The target is a eukaryotic CipC-like antibiotic response protein. The site is a mostly helical surface with a connecting loop, where a hydrophobic patch lies among charged and polar side chains.

Target sequence: MFGFHEDAHAQVYGGKTHHSSWSHELIAGAAAFEAMKSYERQSGGNHQLSKEIFAGLAATEADKLFETHGLDGLDRERAKHEAQKQAEALYDQKYS

Starting minibinder, 82 residues: SKEARIEKIVEKAGERFSKLTSFKEKAAVFLLAMFEVAEVLGINKFDEEEQSLIEENMKKVKAEDFAETVLKVIEKIVKRRQ

Structure prediction before any mutation:
């Protein structure tokens, strides 16, 4: 079930929390969910895309959050790596 | 403007693309840039032919022509839909 990821996405992308309260795990979960939504919107849920490319989409979304918010107190590479791991988990649950 | 938003999307994506060495990570950056540009233009879903065009360019795009490739592919898709 995607409860954590959907909740994290609402907090970060839905504007329900201020970015000063965000953790690496929250950013990663939100970014992984956003990557999933973007992929499904544009592909209609086609699962031919590799898990590794999907993880790359999540890392890219996390990177963008660092560019658009003052997250200087957080480790950008750690958040991106965690987003990749969470995206791989989502991929396995949704598409495998 | 939409053109300004698109230009910023492709510039930032190109910067990310140029720092990567792995094909799979580079492919992800290209694909997301296409998704984001499509969203600005109100394109909600690529059809099978459009997905093939995107995949073809995803496999061969280079850092030095990244922005040019994204813009060329999206222009083809827009013209096809008119």
């Amino acid at each position: 079930m995607f409860g954590f990821h959907e909740d994290a996405h609402a907090q970060v992308y839905g504007g329900k929390t201020h970015h000063s309260s965000w953790s690496h795990e929250l950013i990663a979960g939100a970014a992984a969910f956003e990557a999933m939504k973007s992929y499904e919107r544009q592909s209609g849920g086609n699962h031919q895309l590799s898990k590794e490319i999907f993880a790359g989409l999540a890392a890219t979304e996390a990177d963008k959050l660092f560019e658009t918010h003052g997250l200087d107190g957080l480790d950008r590479e750690r958040a991106k790596h965690e987003a990749q791991k969470q995206a791989e988990a989502l991929y396995d649950q949704k598409y495998s | 403007s939409k053109e300004a938003r698109i230009e910023k999307i492709v510039e930032k994506a190109g910067e990310r693309f140029s720092k990567l060495t792995s094909f799979k990570e580079k492919a992800a950056v290209f694909l997301l840039a296409m998704f984001e540009v499509a969203e600005v233009l109100g394109i909600n879903k690529f059809d099978e032919e459009e997905q093939s065009l995107i995949e073809e360019n995803m496999k061969k795009v280079k850092a030095e022509d990244f922005a040019e490739t994204v813009l060329k592919v999206i222009e083809k898709i827009v013209k096809r839909r008119q």

Every structure and effect here comes from a computed prediction of the interface, not from measurement. Mutations are always in the binder, and each mutant is compared with the parent sequence, meaning the best design so far, which changes only when a mutant beats it.

The modeled complex suggests that E36->W/K45->Q loosens binding greatly. In the parent sequence, E36 on helix 2 forms a salt bridge with target K64 while sitting near target E61, and loop residue K45 rests against target G44. The mutant cannot be placed reliably. Trading a salt bridge for a bulky ring is a plausible cause, but either mutation could be responsible.

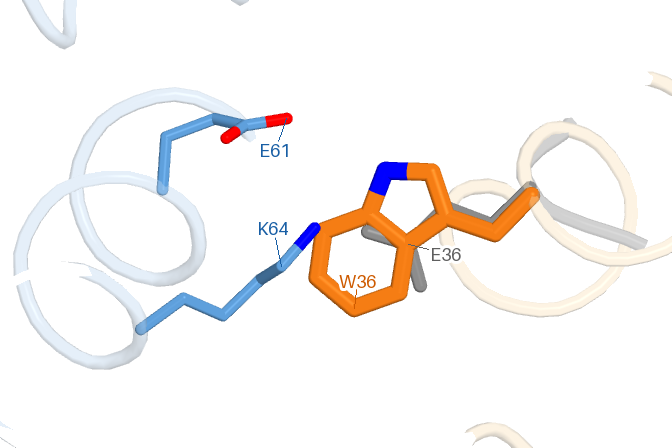
E36->W overlaid on the parent pose near target E61 and K64, with the old side chain gray, the new one orange and target residues blue. In every panel, a dashed line is a polar contact in that particular model; the description keeps to bonds found in a majority of the models.

For R16->A/E36->N, the predicted call is sharply reduced binding. R16 on helix 1 pairs with target D63 and E67 and lies against target K64, the partner of binder E36. Both binder charges disappear from this complementary patch at once, which may be why no convincing binding mode emerges.

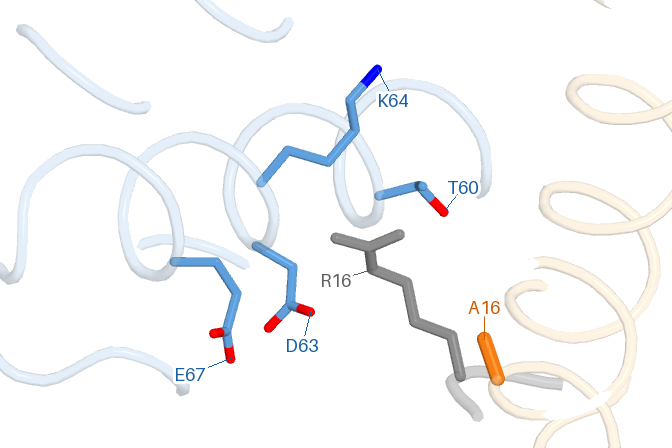
R16->A with target T60, D63, K64 and E67.

The E55->D substitution enhances predicted affinity. It shortens an acidic side chain on helix 3 by one methylene. Neither version holds a consistent contact with the target here, so the contacts don't explain the gain. D55 joins the parent sequence.

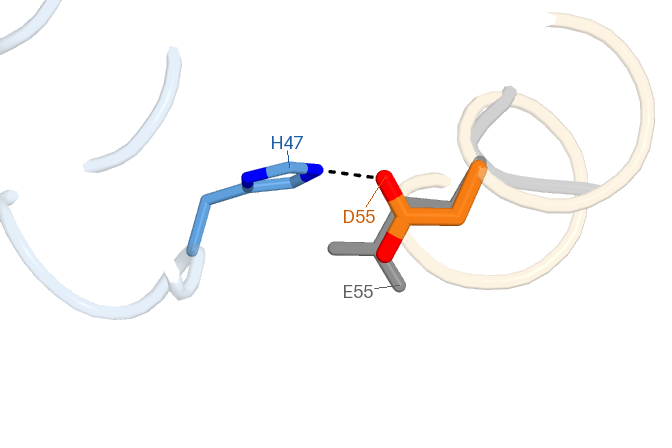
E55->D near target H47.

The modeled interaction of the R16->I/N44->L mutant loses a great deal of strength. Isoleucine cannot replace the arginine's salt bridges to target D63 and E67, while loop residue N44 only grazes target R41 and Q42 to begin with. The mutant has no dependable pose. I suspect the missing arginine, though the pair doesn't isolate it.

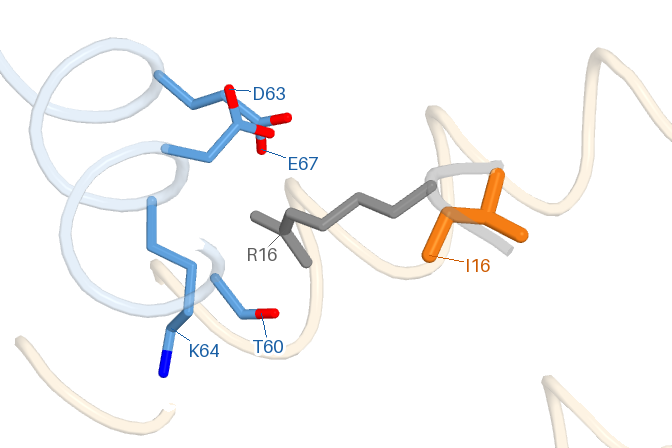
R16->I overlaid on the parent pose, with target T60, D63, K64 and E67.

Given V37->A, the model expects diminished binding. Neither side chain at this helix 2 position keeps contact with the target, and the loss comes despite a new backbone hydrogen bond from binder F35 to target Q42. Valine may support the binder's own packing.

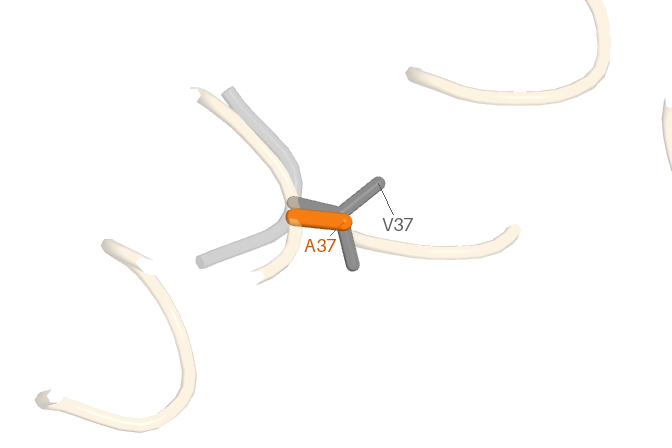
V37->A, with no target residue close enough to draw.

The modeled complex suggests that E25->Q tightens binding. This helix 2 residue only brushes target Q84, before and after. Removing a charge at the rim while keeping the shape might make partial burial cheaper, but no new contact confirms that. Q25 is carried forward alongside D55.

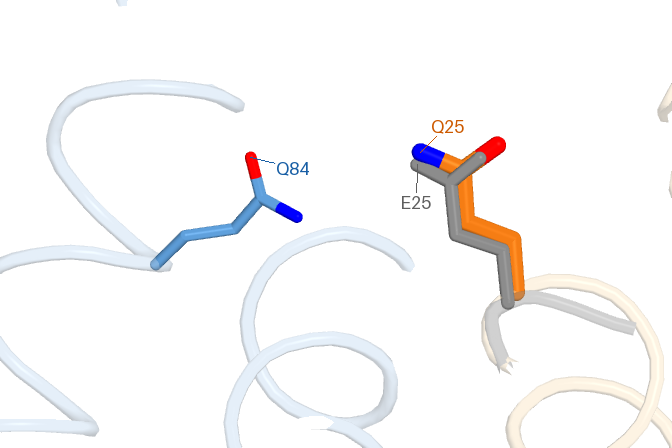
E25->Q beside target Q84.

With V29->A, the prediction is much weaker binding. Both side chains make only glancing contact from helix 2 to target T60, but elsewhere binder R16 loses its salt bridge to target D63. The effect may be indirect, with valine helping to seat the binder's helices.

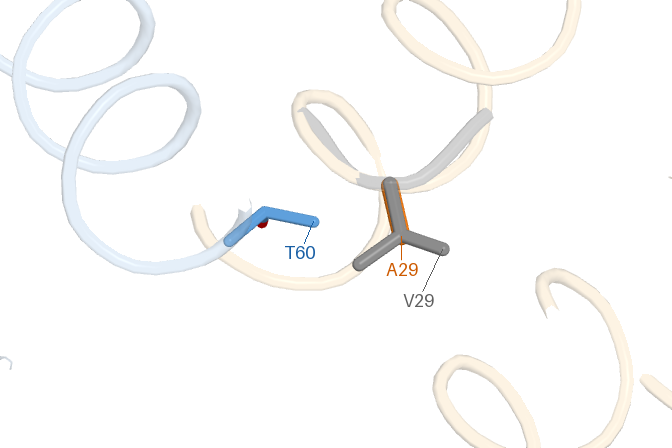
V29->A beside target T60.

The I43->V substitution is roughly neutral for predicted affinity. This loop residue hydrogen-bonds to target Q42 through its backbone, which valine does just as well. Binder K45 adds a backbone hydrogen bond to the same glutamine without evident benefit, and I43 stays.

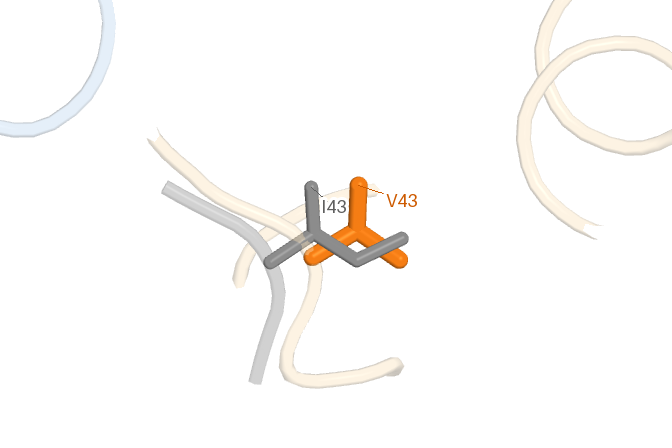
I43->V in the binder's loop, with no target residue drawn.

The computed interaction of the A27->E/A28->P mutant keeps about the strength of the parent sequence. On helix 2, position 27 still skims target I53, and proline sits against target G56 and L57 as alanine does. Binder R16 gains packing with target E67 but loses its bridge to target D63, so losing that bridge need not be costly. Binder K24 and F35 also slip off target I53 and Y39, respectively. Neither mutation is kept.

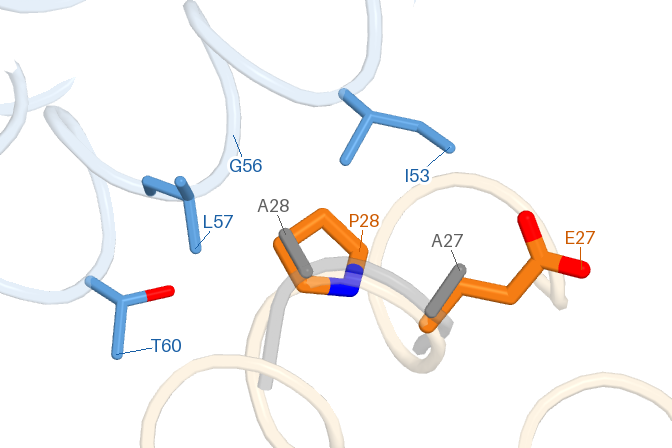
A27->E/A28->P with target I53, G56, L57 and T60.

Given V29->H/N44->D, the model expects greatly diminished binding. Histidine now packs against target T60 and hydrogen-bonds to it, while position 44 stays at the fringe of target R41 and Q42. The bridge from binder R16 to target D63 is lost again. An added contact is no guarantee of improvement: position 29 may need valine's shape, although the aspartate could share the blame.

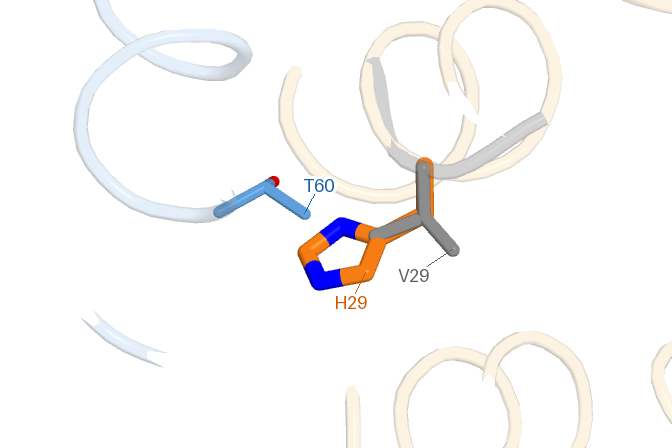
V29->H beside target T60.

The modeled complex suggests that E36->R loosens binding severely. Arginine might look like a partner for target E61, but it replaces the salt bridge to target K64 with a like charge, and no reliable docking results. Pairing with that lysine seems to matter more than avoiding the neighboring glutamate.

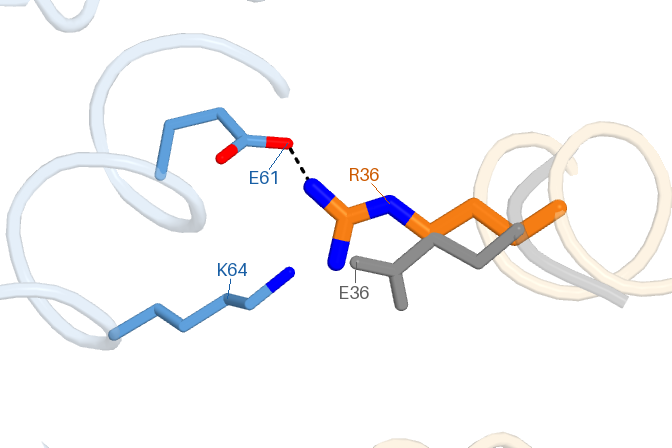
E36->R with target E61 and K64.

For K45->E, the predicted call is strongly reduced binding. In the current parent sequence, K45 hydrogen-bonds to the backbone of target E40. Glutamate cannot donate that bond and merely grazes target R41, while binder F35 loses its packing against target Y39.

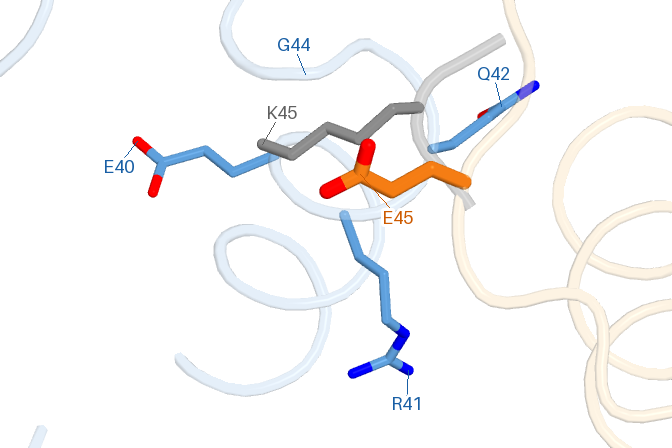
K45->E with target E40, R41, Q42 and G44.

The D55->E substitution, restoring the original residue, greatly reduces predicted affinity. Aspartate now lies just within reach of target H47, whereas the longer glutamate brushes target Q48 instead. The charge is identical, so geometry is the likelier explanation, though these contacts are faint for so large an effect.

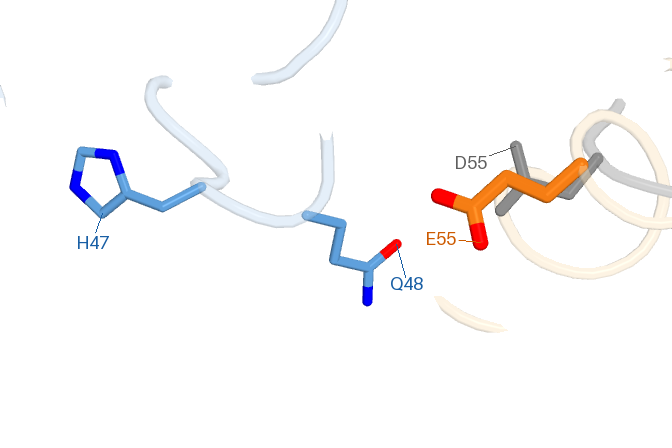
D55->E with target H47 and Q48.

The modeled interaction of the K45->H mutant loses much of its strength. Histidine leans on target Q42 but gives up the hydrogen bond to the target E40 backbone, and binder K24 loses a salt bridge to target E52. Together with the glutamate result, this suggests position 45 needs a long, positively charged donor.

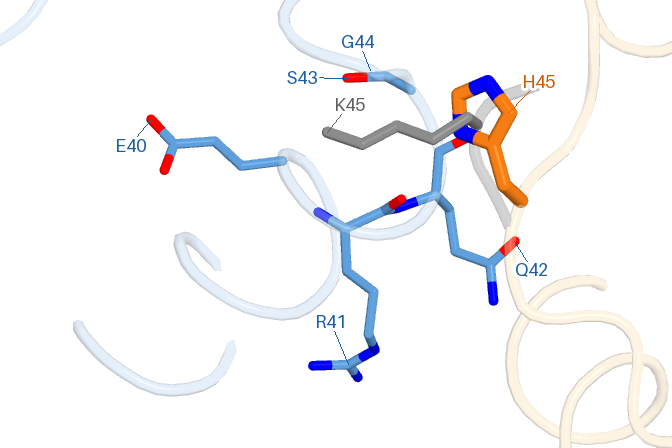
K45->H with target E40, R41, Q42, S43 and G44.

Given D55->S, the model expects weaker binding. Serine is small and polar, but it lacks the carboxylate and loses even the light contact with target H47. Being short is apparently not enough.

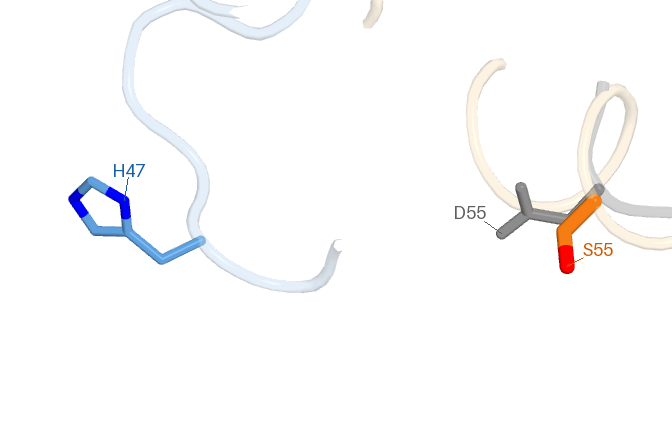
D55->S near target H47.

The modeled complex suggests that D55->I loosens binding drastically. A branched hydrophobic group replaces the acid near target H47, and the binder's placement becomes uncertain. Across the residues tried here, the preference seems to be for short reach and negative charge together.

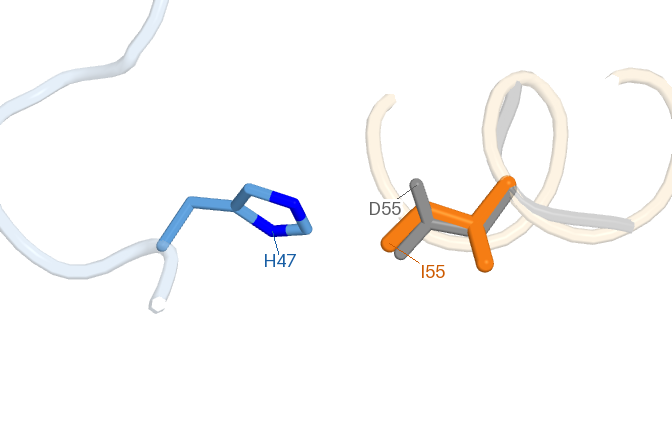
D55->I overlaid on the parent pose near target H47.

With K12->E, the prediction is essentially unchanged binding. K12 on helix 1 has only a marginal contact with target E67, which glutamate loses. The bridge from binder K24 to target E52 also goes, hinting that it is dispensable. The parent sequence keeps K12.

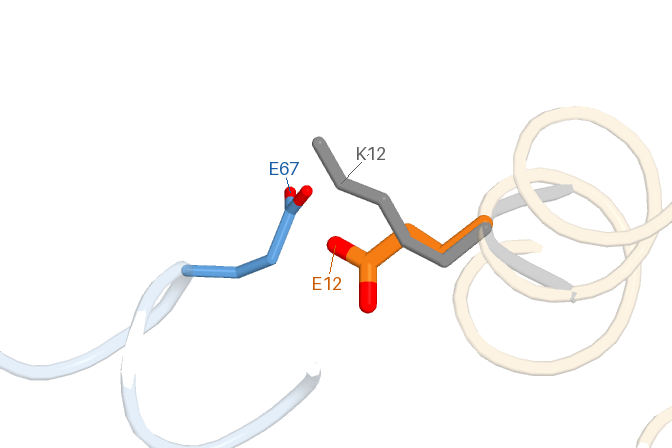
K12->E near target E67.

The L31->R substitution sharply reduces predicted affinity. L31 on helix 2 lightly contacts target L49, I53 and L57, and the mutant finds no trustworthy pose. Putting a charge against this hydrophobic patch probably costs desolvation with nothing in return.

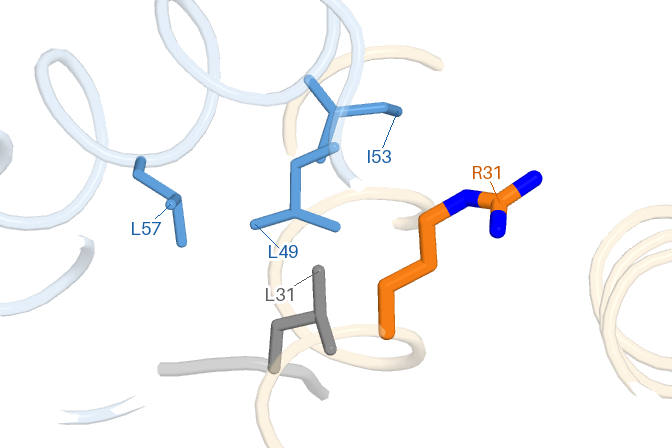
L31->R with target L49, I53 and L57.

The computed interaction of the K24->S/F35->Y mutant gains strength over the parent sequence. Both positions are on helix 2. Serine still nestles against target E52 and I53, without lysine's salt bridge, and tyrosine keeps the ring's contacts with target S38, Y39 and Q42. Binder K45 gains a backbone hydrogen bond to target Q42. The tyrosine hydroxyl may suit its polar surroundings, but neither mutation can be credited alone. Both are kept.

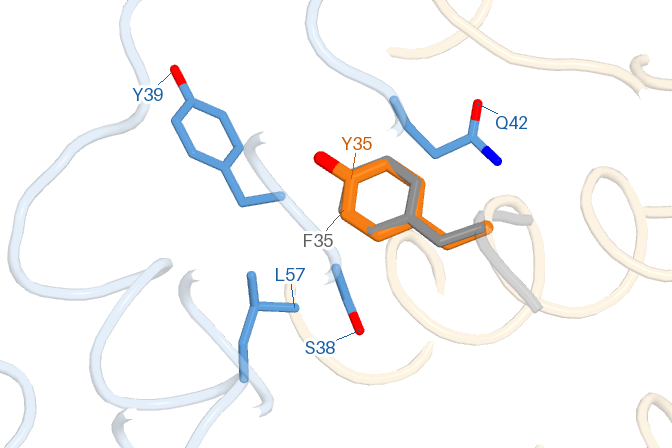
F35->Y with target S38, Y39, Q42 and L57.

The best design overall carries K24->S/E25->Q/F35->Y/E55->D. It is predicted to bind far better than the start, with a confidently modeled interface.

Final sequence: SKEARIEKIVEKAGERFSKLTSFSQKAAVFLLAMYEVAEVLGINKFDEEEQSLIDENMKKVKAEDFAETVLKVIEKIVKRRQ

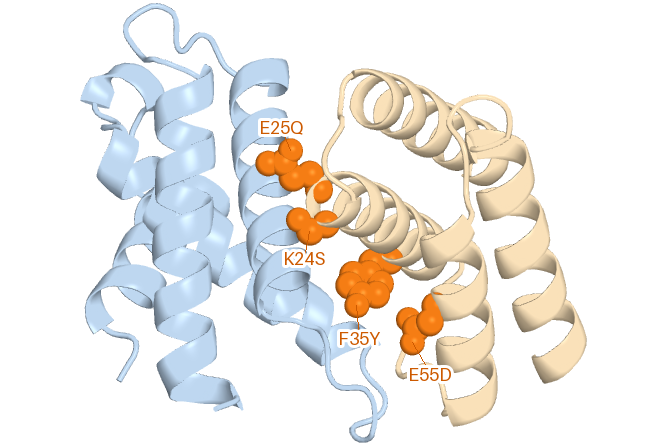
The final complex, with the target pale blue, the binder pale orange and side chains that differ from the start as orange spheres.

Against this target, the predictions favor a helix 2 with small residues at 27 and 28 and leucines at 31 and 32, covering target L49, I53, G56, L57 and T60, plus an aromatic ring at 35 against target S38, Y39 and Q42. Matched charges surround that center: binder R16 with target D63 and E67, binder E36 with target K64, and binder E39 with target R41. Binder loop residues 43, 45 and 46 hold target Q42 through backbone hydrogen bonds, with lysine at 45 also reaching the target E40 backbone. On helix 3, Q51 and the short acid D55 both hydrogen-bond to target H47 in the final model.

The predictions also favor glutamine at binder position 25, serine at 24 together with tyrosine at 35, and valines at 29 and 37, even though those valines make little or no target contact. They argue against arginine at 31 or 36, stripping the charges from 16 and 36, replacing K45, or putting a longer, uncharged or hydrophobic side chain at 55.